# A Nanobody on a Helix-and-Strand Surface: A Case Study in Side-Chain Choice

The surface examined here is a shallow meeting of helix and strand. Its helical part offers oily methionines and a phenylalanine, a pair of adjacent glycines that leave the backbone exposed, and arginines that bring positive charge. Beside it runs a strand whose backbone can form hydrogen bonds, and loop residues fill in the edges. The surface belongs to a DUF4864 domain-containing protein from Alphaproteobacteria; the sequence shown may be only one domain of it.

Target sequence: MKISLRPIALALALALAQPAAAGDAEDIQAVIGAQIRAFQADDWAQAFTFASPMIQNMFRTPDGFGRMVRGGYPMVWRPARVEAGALEEGPAGPVQIMYFETADGARYVAAYEMLMVDGAWRINGVHIRKAPDATV

The binder is a nanobody, a single antibody domain that reaches its target mainly through three loops, CDR1, CDR2 and CDR3. Its residues are numbered sequentially along the chain, not by an antibody scheme.

Starting binder sequence: EVQLQASGGGLVQPGGSLRLSCAASGIPVDRLVMSWYRQAPGKQREVVATIFRDGSTDYQDSVEGRFTISRDMAKNTVYLQMNSLKPEDTAVYFCNAIRVDGGFDQYWGQGTQVTVSS

Folding the sequences together gives this model.
Amino acid sequence: MKISLRPIALALALALAQPAAAGDAEDIQAVIGAQIRAFQADDWAQAFTFASPMIQNMFRTPDGFGRMVRGGYPMVWRPARVEAGALEEGPAGPVQIMYFETADGARYVAAYEMLMVDGAWRINGVHIRKAPDATV
Amino acid sequence: EVQLQASGGGLVQPGGSLRLSCAASGIPVDRLVMSWYRQAPGKQREVVATIFRDGSTDYQDSVEGRFTISRDMAKNTVYLQMNSLKPEDTAVYFCNAIRVDGGFDQYWGQGTQVTVSS
């Protein structure tokens, strides 16, 4: 005897455990957090390991990567506060929203494009925009 | 709105020199991380030289000492001076820019052919 409602219920359970939500948010946030800790320690060798192969090829070396981060992304290099937001689906894979605040109170919204490489999450792109001041 | 126009390719004998130009519009070049890439037939595209926002530079080992990346703020242009050219430098060269102060937006110029041949 086949009960059609049970297979449908199992499919709904799979929908609630979306691939991006099956522990992926915790794993992705751990990778991003580890890279931010490496930035704060100026450990560019460690920070570079979390970048995707595309980004590694683009900057060639940990030193080159570090120069890009310090010159273009001071809000992720020396944040005063960091919070994780939603994990979303993007055209090329999961996108982890991150919020940064700098010591002068400026706030930023960052979209981290994530890529799974050999069983590990890698950062494949970051798009950052300034957010309105907290008083609004 | 950022646009890159690459030029300066051509045919040159081994040991010769060429200068590639990449004119940028839409943003000052000192707001960008700019690179030259090259792609030889049957090879992957590879980065050759990069100039960072602070003016510091980085080179692929095979070209260091022979190639120089520089920028001209008045012309909003990045150059690749290529000296002591070898047949293995033959490739299509592309300029690339990354806007890092408001996002990680990447822009490519059209390729320009460099051929080093007797």

On the target, the helical part comprises Met54, Asn57, Met58, Phe59, Gly64, Arg67, Met68, Gly71 and Gly72. The strand part is Asn124 to Ile128, and the loops add Arg60, Thr61 and Tyr73. Every structure and outcome below is computed; nothing here was measured in an assay.

Each round tests one or more swaps on the parent, the best design so far. The first parent has no reliably predicted placement on the target, so its contacts cannot be read with confidence.

## 1. Phe52Trp

The swap is Phe52Trp, in the binder's CDR2. The variant is predicted to behave as a compromised binder, and the parent stays. Both side chains are aromatic, but tryptophan is larger and carries a polar ring nitrogen. With neither version reliably placed, no contact can explain the loss; the extra size may simply fit poorly.

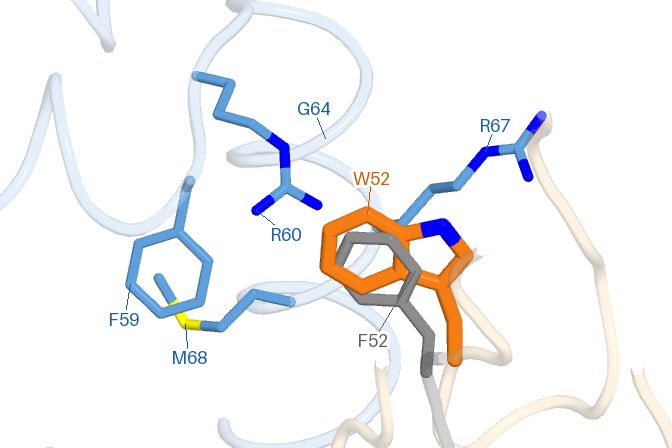
Close-up of Phe52Trp near target residues Phe59, Arg60, Gly64, Arg67 and Met68, with the old side chain in gray, the new one in orange and the target's residues in blue. Each close-up shows one of several predicted models, with close polar atoms joined by dashes; the text goes by what most predictions agree on, which may be fewer bonds.

## 2. Phe52Val and Ser56Tyr

Two CDR2 swaps arrive together: Phe52Val and Ser56Tyr. If the binder is given both, it will likely bind the target worse, so the parent is kept. Position 52 loses its aromatic ring for a small branched side chain, while position 56 trades a small polar group for a large aromatic one. The loss of oily surface at 52 may contribute, but the pair cannot be separated, and the pose is again too uncertain to show contacts.

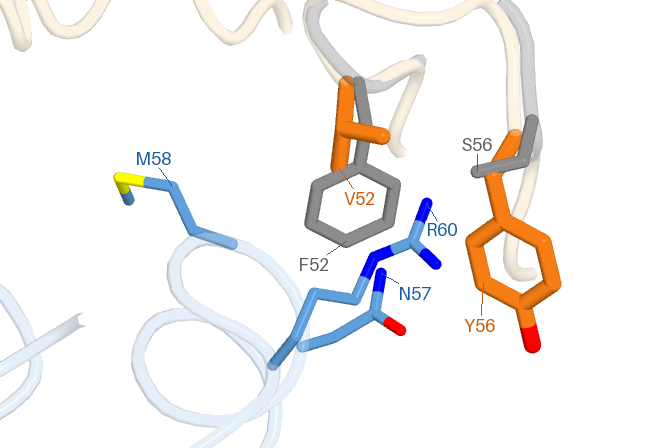
Close-up of Phe52Val and Ser56Tyr near target residues Asn57, Met58 and Arg60, with the old binder laid onto the new pose.

## 3. Phe52Leu

Phe52Leu keeps position 52 oily but removes the ring. The binder bearing it is expected to engage the target less tightly than the parent does, and it is set aside. Leucine is smaller than phenylalanine and not aromatic, so greasiness alone does not seem to be enough here. That remains an inference, since the model does not settle on a dependable pose.

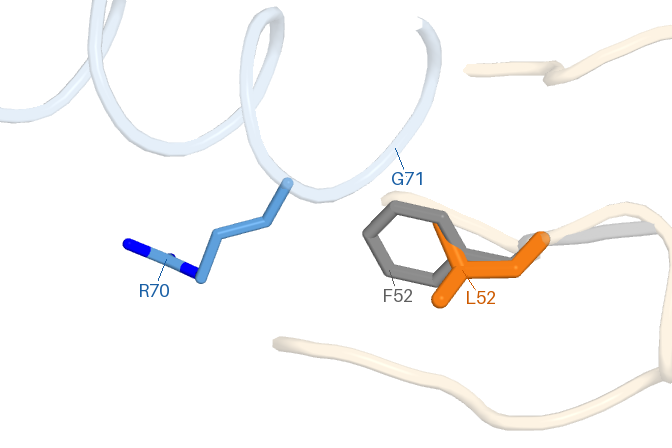
Close-up of Phe52Leu near target residues Arg70 and Gly71, with the old binder laid onto the new pose.

## 4. Asp58Ser and Tyr59Pro

This round changes two neighbors at the end of CDR2: Asp58Ser and Tyr59Pro. The read on the pair is a probable loss in affinity, and the parent carries on unchanged. One swap removes a negative charge, and the other replaces a large aromatic residue with a compact, rigid one. Either could do harm, and without a trustworthy placement this round cannot say which does.

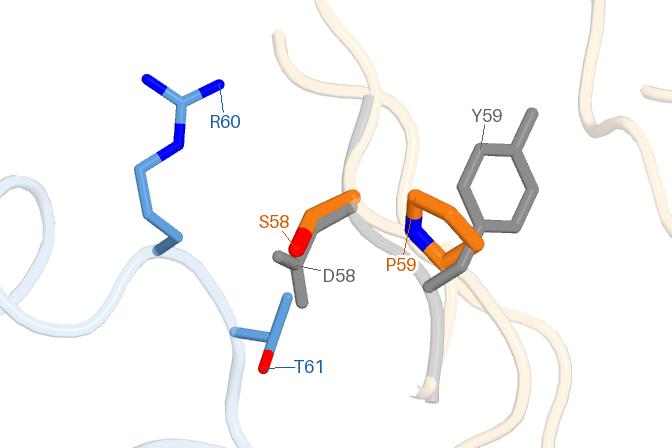
Close-up of Asp58Ser and Tyr59Pro near target residues Arg60 and Thr61, with the old binder laid onto the new pose.

## 5. Thr50Arg and Gly103Tyr

The swaps are Thr50Arg in CDR2 and Gly103Tyr in CDR3. Predicted affinity class for the pair: compromised. The parent is retained. Both positions gain a much larger side chain, and glycine had none to begin with, so crowding is a reasonable suspicion. The uncertain pose neither confirms it nor assigns the loss to one of the two.

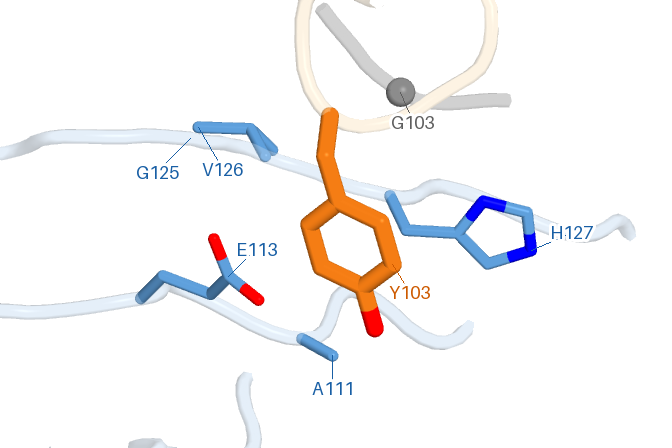
Close-up of Gly103Tyr, from the round that also carries Thr50Arg, near target residues Ala111, Glu113, Gly125, Val126 and His127, with the old binder laid onto the new pose.

## 6. Asp58Ser

Here Asp58Ser is tested alone. Introduce it and what you get, by prediction, is a decline in binding, so Asp58 stays in the parent. Serine is still polar but has no charge. The target surface carries Arg60 and Arg67, so losing a negative charge could plausibly weaken the attraction. No dependable contact shows this directly yet, but the swap is now seen to be unfavorable without any help from position 59.

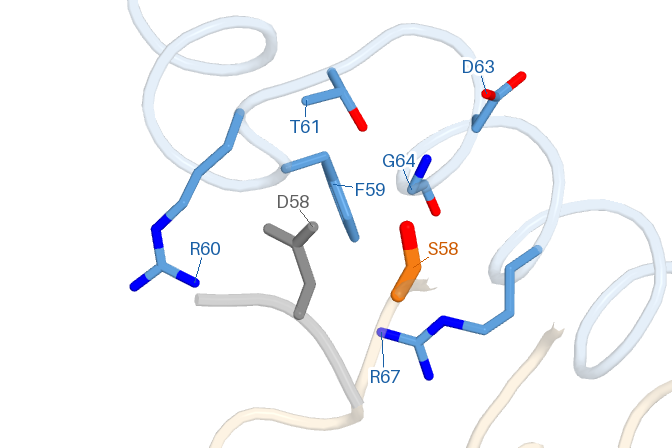
Close-up of Asp58Ser near target residues Phe59, Arg60, Thr61, Asp63, Gly64 and Arg67.

## 7. Tyr59Phe

Tyr59Phe removes one hydroxyl group and leaves the aromatic ring. The variant is predicted to behave as a binder equivalent to the parent, and it is not carried forward. The near-tie suggests that the hydroxyl of Tyr59 contributes little, although the pose is still too unsure to show what surrounds it.

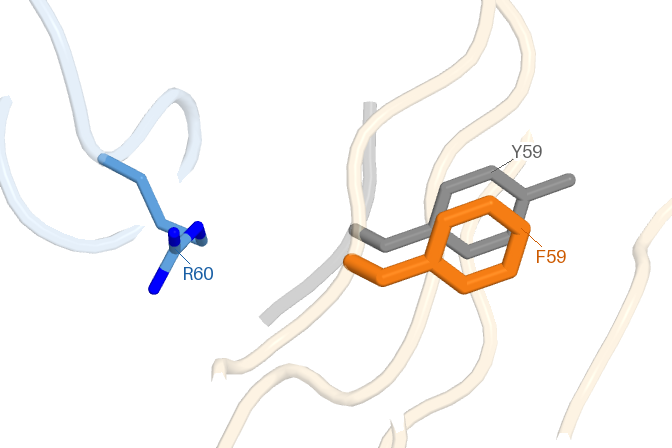
Close-up of Tyr59Phe near target residue Arg60.

## 8. Arg53Tyr and Ser56Gly

Two CDR2 residues change at once: Arg53Tyr and Ser56Gly. Given both, the binder will likely bind the target far better, and the double variant becomes the new parent. The prediction now has a readable interface. Tyr53 lies against the target's Gly71 and Gly72, while Gly56 only grazes Arg67. A broad aromatic side chain may suit the open glycine surface better than a charged one, but this round alone cannot divide the credit.

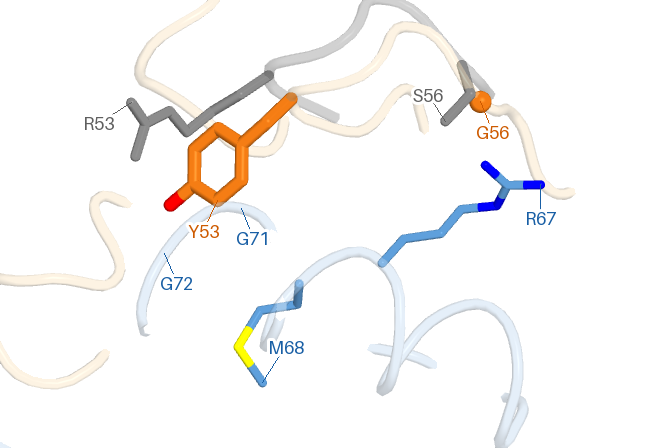
Close-up of Arg53Tyr and Ser56Gly near target residues Arg67, Met68, Gly71 and Gly72.

## 9. Gly102Thr

Gly102Thr adds a small, polar, branched side chain in CDR3, beside the target's strand. The binder bearing it is expected to engage the target more tightly than the parent does, and it becomes the parent. In the old model, the backbone of Gly102 hydrogen-bonds to His127. In the new one, Thr102 makes only light contact with Val126 and His127, and the binder's Phe104 loses its packing on Tyr73. These contacts do not explain the gain.

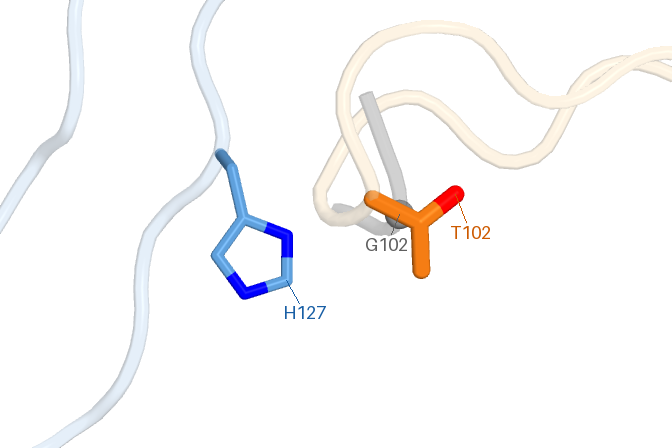
Close-up of Gly102Thr near target residue His127.

## 10. Val33Tyr and Phe52Ile

The swaps are Val33Tyr in CDR1 and Phe52Ile in CDR2. The read here is a probable and large loss in affinity, and the parent stands. In the parent, Val33 packs on the target's Phe59, while Phe52 covers Phe59, Gly64, Arg67 and Met68. With both changed, the reliable placement disappears. Isoleucine offers less surface than phenylalanine for that wide contact, which may be part of the cause, but the bulkier Tyr33 could be equally to blame.

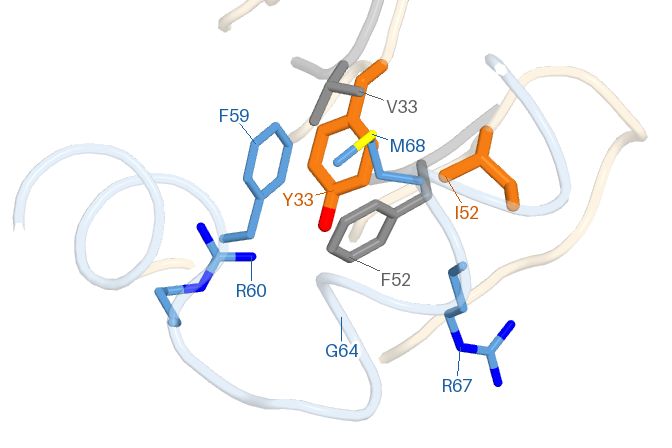
Close-up of Val33Tyr and Phe52Ile near target residues Phe59, Arg60, Gly64, Arg67 and Met68.

## 11. Tyr53Arg

Tyr53Arg returns position 53 to its original residue while Gly56 stays in place. Predicted affinity class: severely compromised. The parent keeps Tyr53. The tyrosine's packing on Gly71 and Gly72 is gone, and so is the confident pose. Arginine brings positive charge to a region that already holds the target's Arg67, so repulsion may add to the loss of aromatic contact. This single swap shows that the design depends on Tyr53 in the presence of Gly56.

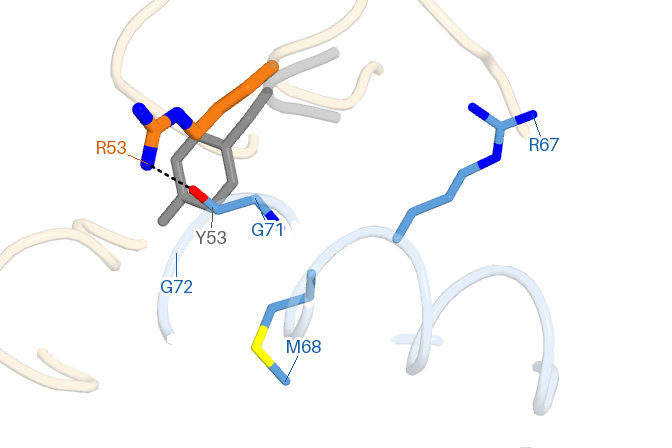
Close-up of Tyr53Arg near target residues Arg67, Met68, Gly71 and Gly72.

## 12. Ile98Thr and Phe104Ile

Both swaps fall in CDR3: Ile98Thr and Phe104Ile. Introduce them and what you get, by prediction, is an improvement in binding; the pair enters the parent. Ile98 had packed on the target's Met58 and Phe59, which Thr98 touches only lightly. Phe104 had covered Ile55, Met58, Phe59, Met68 and Gly125, whereas Ile104 keeps only Met58. Val100 gains packing on Gly72. Most of the listed contact shrinks, so the gain is not explained by it, and neither swap can claim it alone.

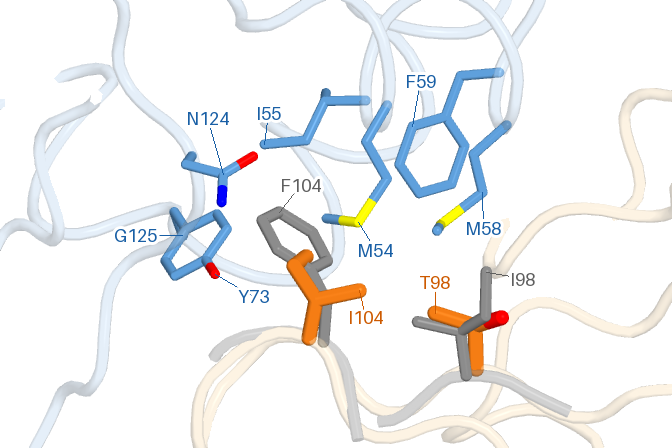
Close-up of Ile98Thr and Phe104Ile near target residues Met54, Ile55, Met58, Phe59, Tyr73, Asn124 and Gly125.

## 13. Val100Ala and Ile104Met

Val100Ala trims one CDR3 side chain, while Ile104Met lengthens another. The double variant is predicted to behave as a binder equivalent to the parent, which therefore stays. Ala100 loses the contact with Gly72 but keeps Met68, Tyr73 and its backbone hydrogen bond to Tyr73. Met104 holds Met58 and adds Phe59, Met68 and Tyr73. Phe52 also gains Phe59, and Thr98 packs more firmly on Met58. The longer methionine may offset the smaller alanine, leaving little net change.

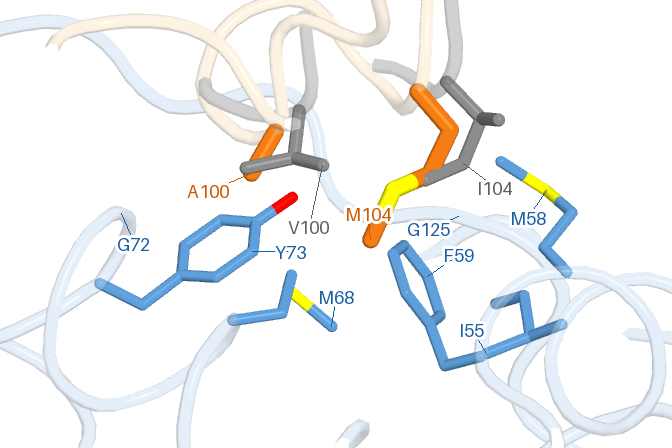
Close-up of Val100Ala and Ile104Met near target residues Ile55, Met58, Phe59, Met68, Gly72, Tyr73 and Gly125.

## 14. Val33Phe and Tyr53Arg

This round joins Val33Phe in CDR1 with Tyr53Arg in CDR2. With both in place, the binder will likely bind the target far worse, and the parent is unchanged. Phe33 shifts from the target's Phe59 to Met68. Tyr53 had packed on Met68, Gly71 and Gly72; the side chain of Arg53 instead hydrogen-bonds to the backbone of Gly71. Thr102 gains a backbone pairing with Ile128, but Asp101 loses its own, Val100 loses its backbone bond to Tyr73, and Phe52 leaves Met68. One polar bond seems a poor exchange for the aromatic packing, though Phe33 may share the blame.

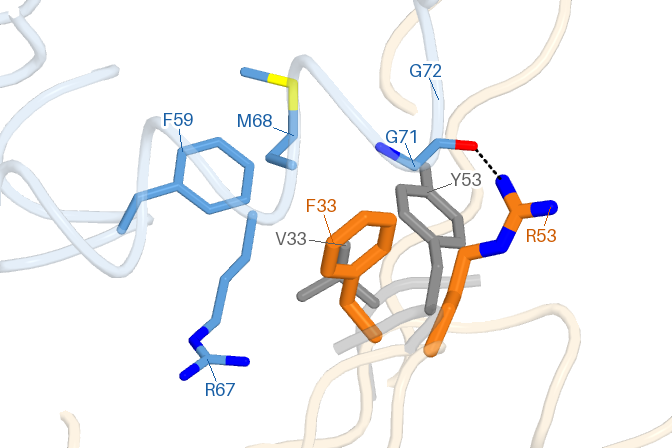
Close-up of Val33Phe and Tyr53Arg near target residues Phe59, Arg67, Met68, Gly71 and Gly72.

## 15. Thr102Gly

Thr102Gly removes the side chain at position 102 in CDR3. The binder bearing it is expected to engage the target less tightly than the parent does, so Thr102 remains. In the parent, the backbone of Thr102 hydrogen-bonds to His127; Gly102 pairs with the backbone of Ile128 instead. Asp101 loses its pairing with Ile128, Val100 its backbone bond to Tyr73, and Phe52 its packing on Met68. The bare glycine may hold this stretch less well against the strand.

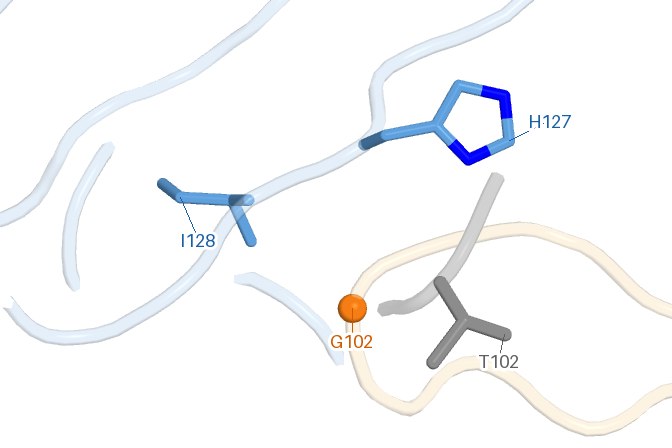
Close-up of Thr102Gly near target residues His127 and Ile128.

## 16. Thr98Leu

Thr98Leu puts a larger, oily side chain into CDR3. The read is a probable loss in affinity, and the parent keeps Thr98. Leu98 packs on the target's Met58 and Phe59, which Thr98 only brushes. Yet the backbone pairings of Asp101 with Ile128 and Gly103 with Val126 both vanish. The added bulk may disturb the loop enough to cost more than the new oily contact returns.

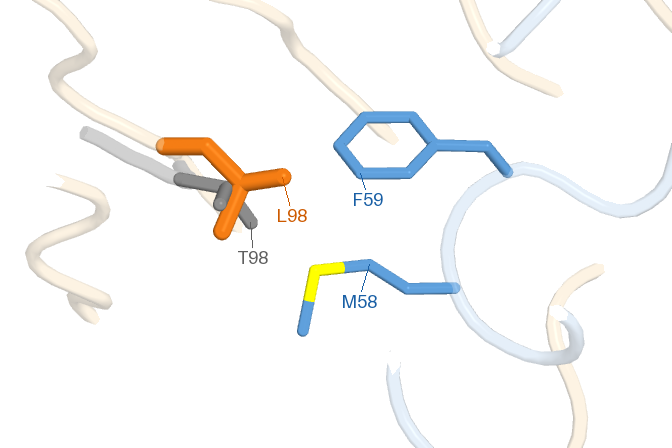
Close-up of Thr98Leu near target residues Met58 and Phe59.

## The final design

The overall best is the parent that emerged from round 12. It differs from the start by Arg53Tyr, Ser56Gly, Ile98Thr, Gly102Thr and Phe104Ile, is predicted to bind far better than the start, and has a confidently modelled interface.

Final binder sequence: EVQLQASGGGLVQPGGSLRLSCAASGIPVDRLVMSWYRQAPGKQREVVATIFYDGGTDYQDSVEGRFTISRDMAKNTVYLQMNSLKPEDTAVYFCNATRVDTGIDQYWGQGTQVTVSS

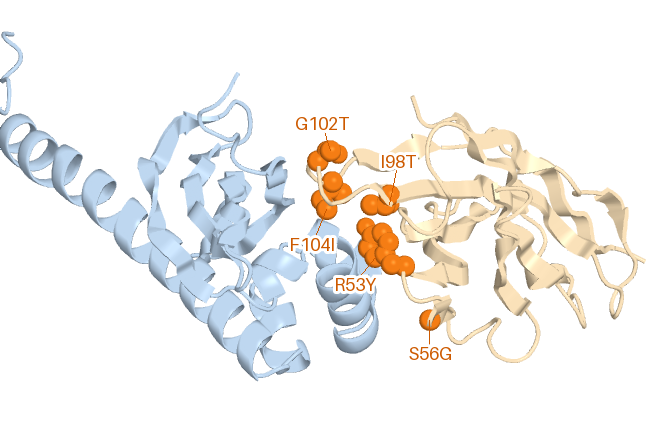
The whole final complex, with the target in pale blue, the binder in pale orange and the side chains that differ from the start as orange spheres.

## What this target wants from a binder

The predictions favor a large aromatic side chain at binder position 53, laid over the target's Met68, Gly71 and Gly72. Arginine there is expected to be much worse, both alone and alongside Val33Phe.

Position 52 favors phenylalanine, which packs on Gly64, Arg67 and Met68. Tryptophan and leucine each fall short alone; valine and isoleucine do so only in company, so their verdict is less certain. Val33 packs on Phe59, and both larger aromatic replacements sit in losing pairs, which makes caution sensible but proves nothing about 33 itself.

Negative charge suits the arginines. Asp58 forms a modelled salt bridge with Arg60, in keeping with the loss seen for serine, and Asp54 forms one with Arg67, though that position is untested. At 59, tyrosine and phenylalanine look interchangeable; the backbone there bonds to Arg60, which a loss of the hydroxyl need not disturb.

Along the strand, CDR3 should keep its backbone bonds: Asp101 to Ile128, Thr102 to His127 and Gly103 to Val126. Threonine is favored over glycine at 102 in both directions tested. At 98, threonine is favored over leucine, while its advantage over isoleucine is tangled with the change at 104. Position 104 accepts a medium-sized oily side chain on Met58, with isoleucine and methionine seeming similar, although the methionine came with Val100Ala.

What to avoid, then, is positive charge at 53, loss of the acid at 58, and oily bulk at 98 that costs the strand pairing. The roles of Gly56, Thr50 and Gly103 remain open, because their swaps were never tested alone.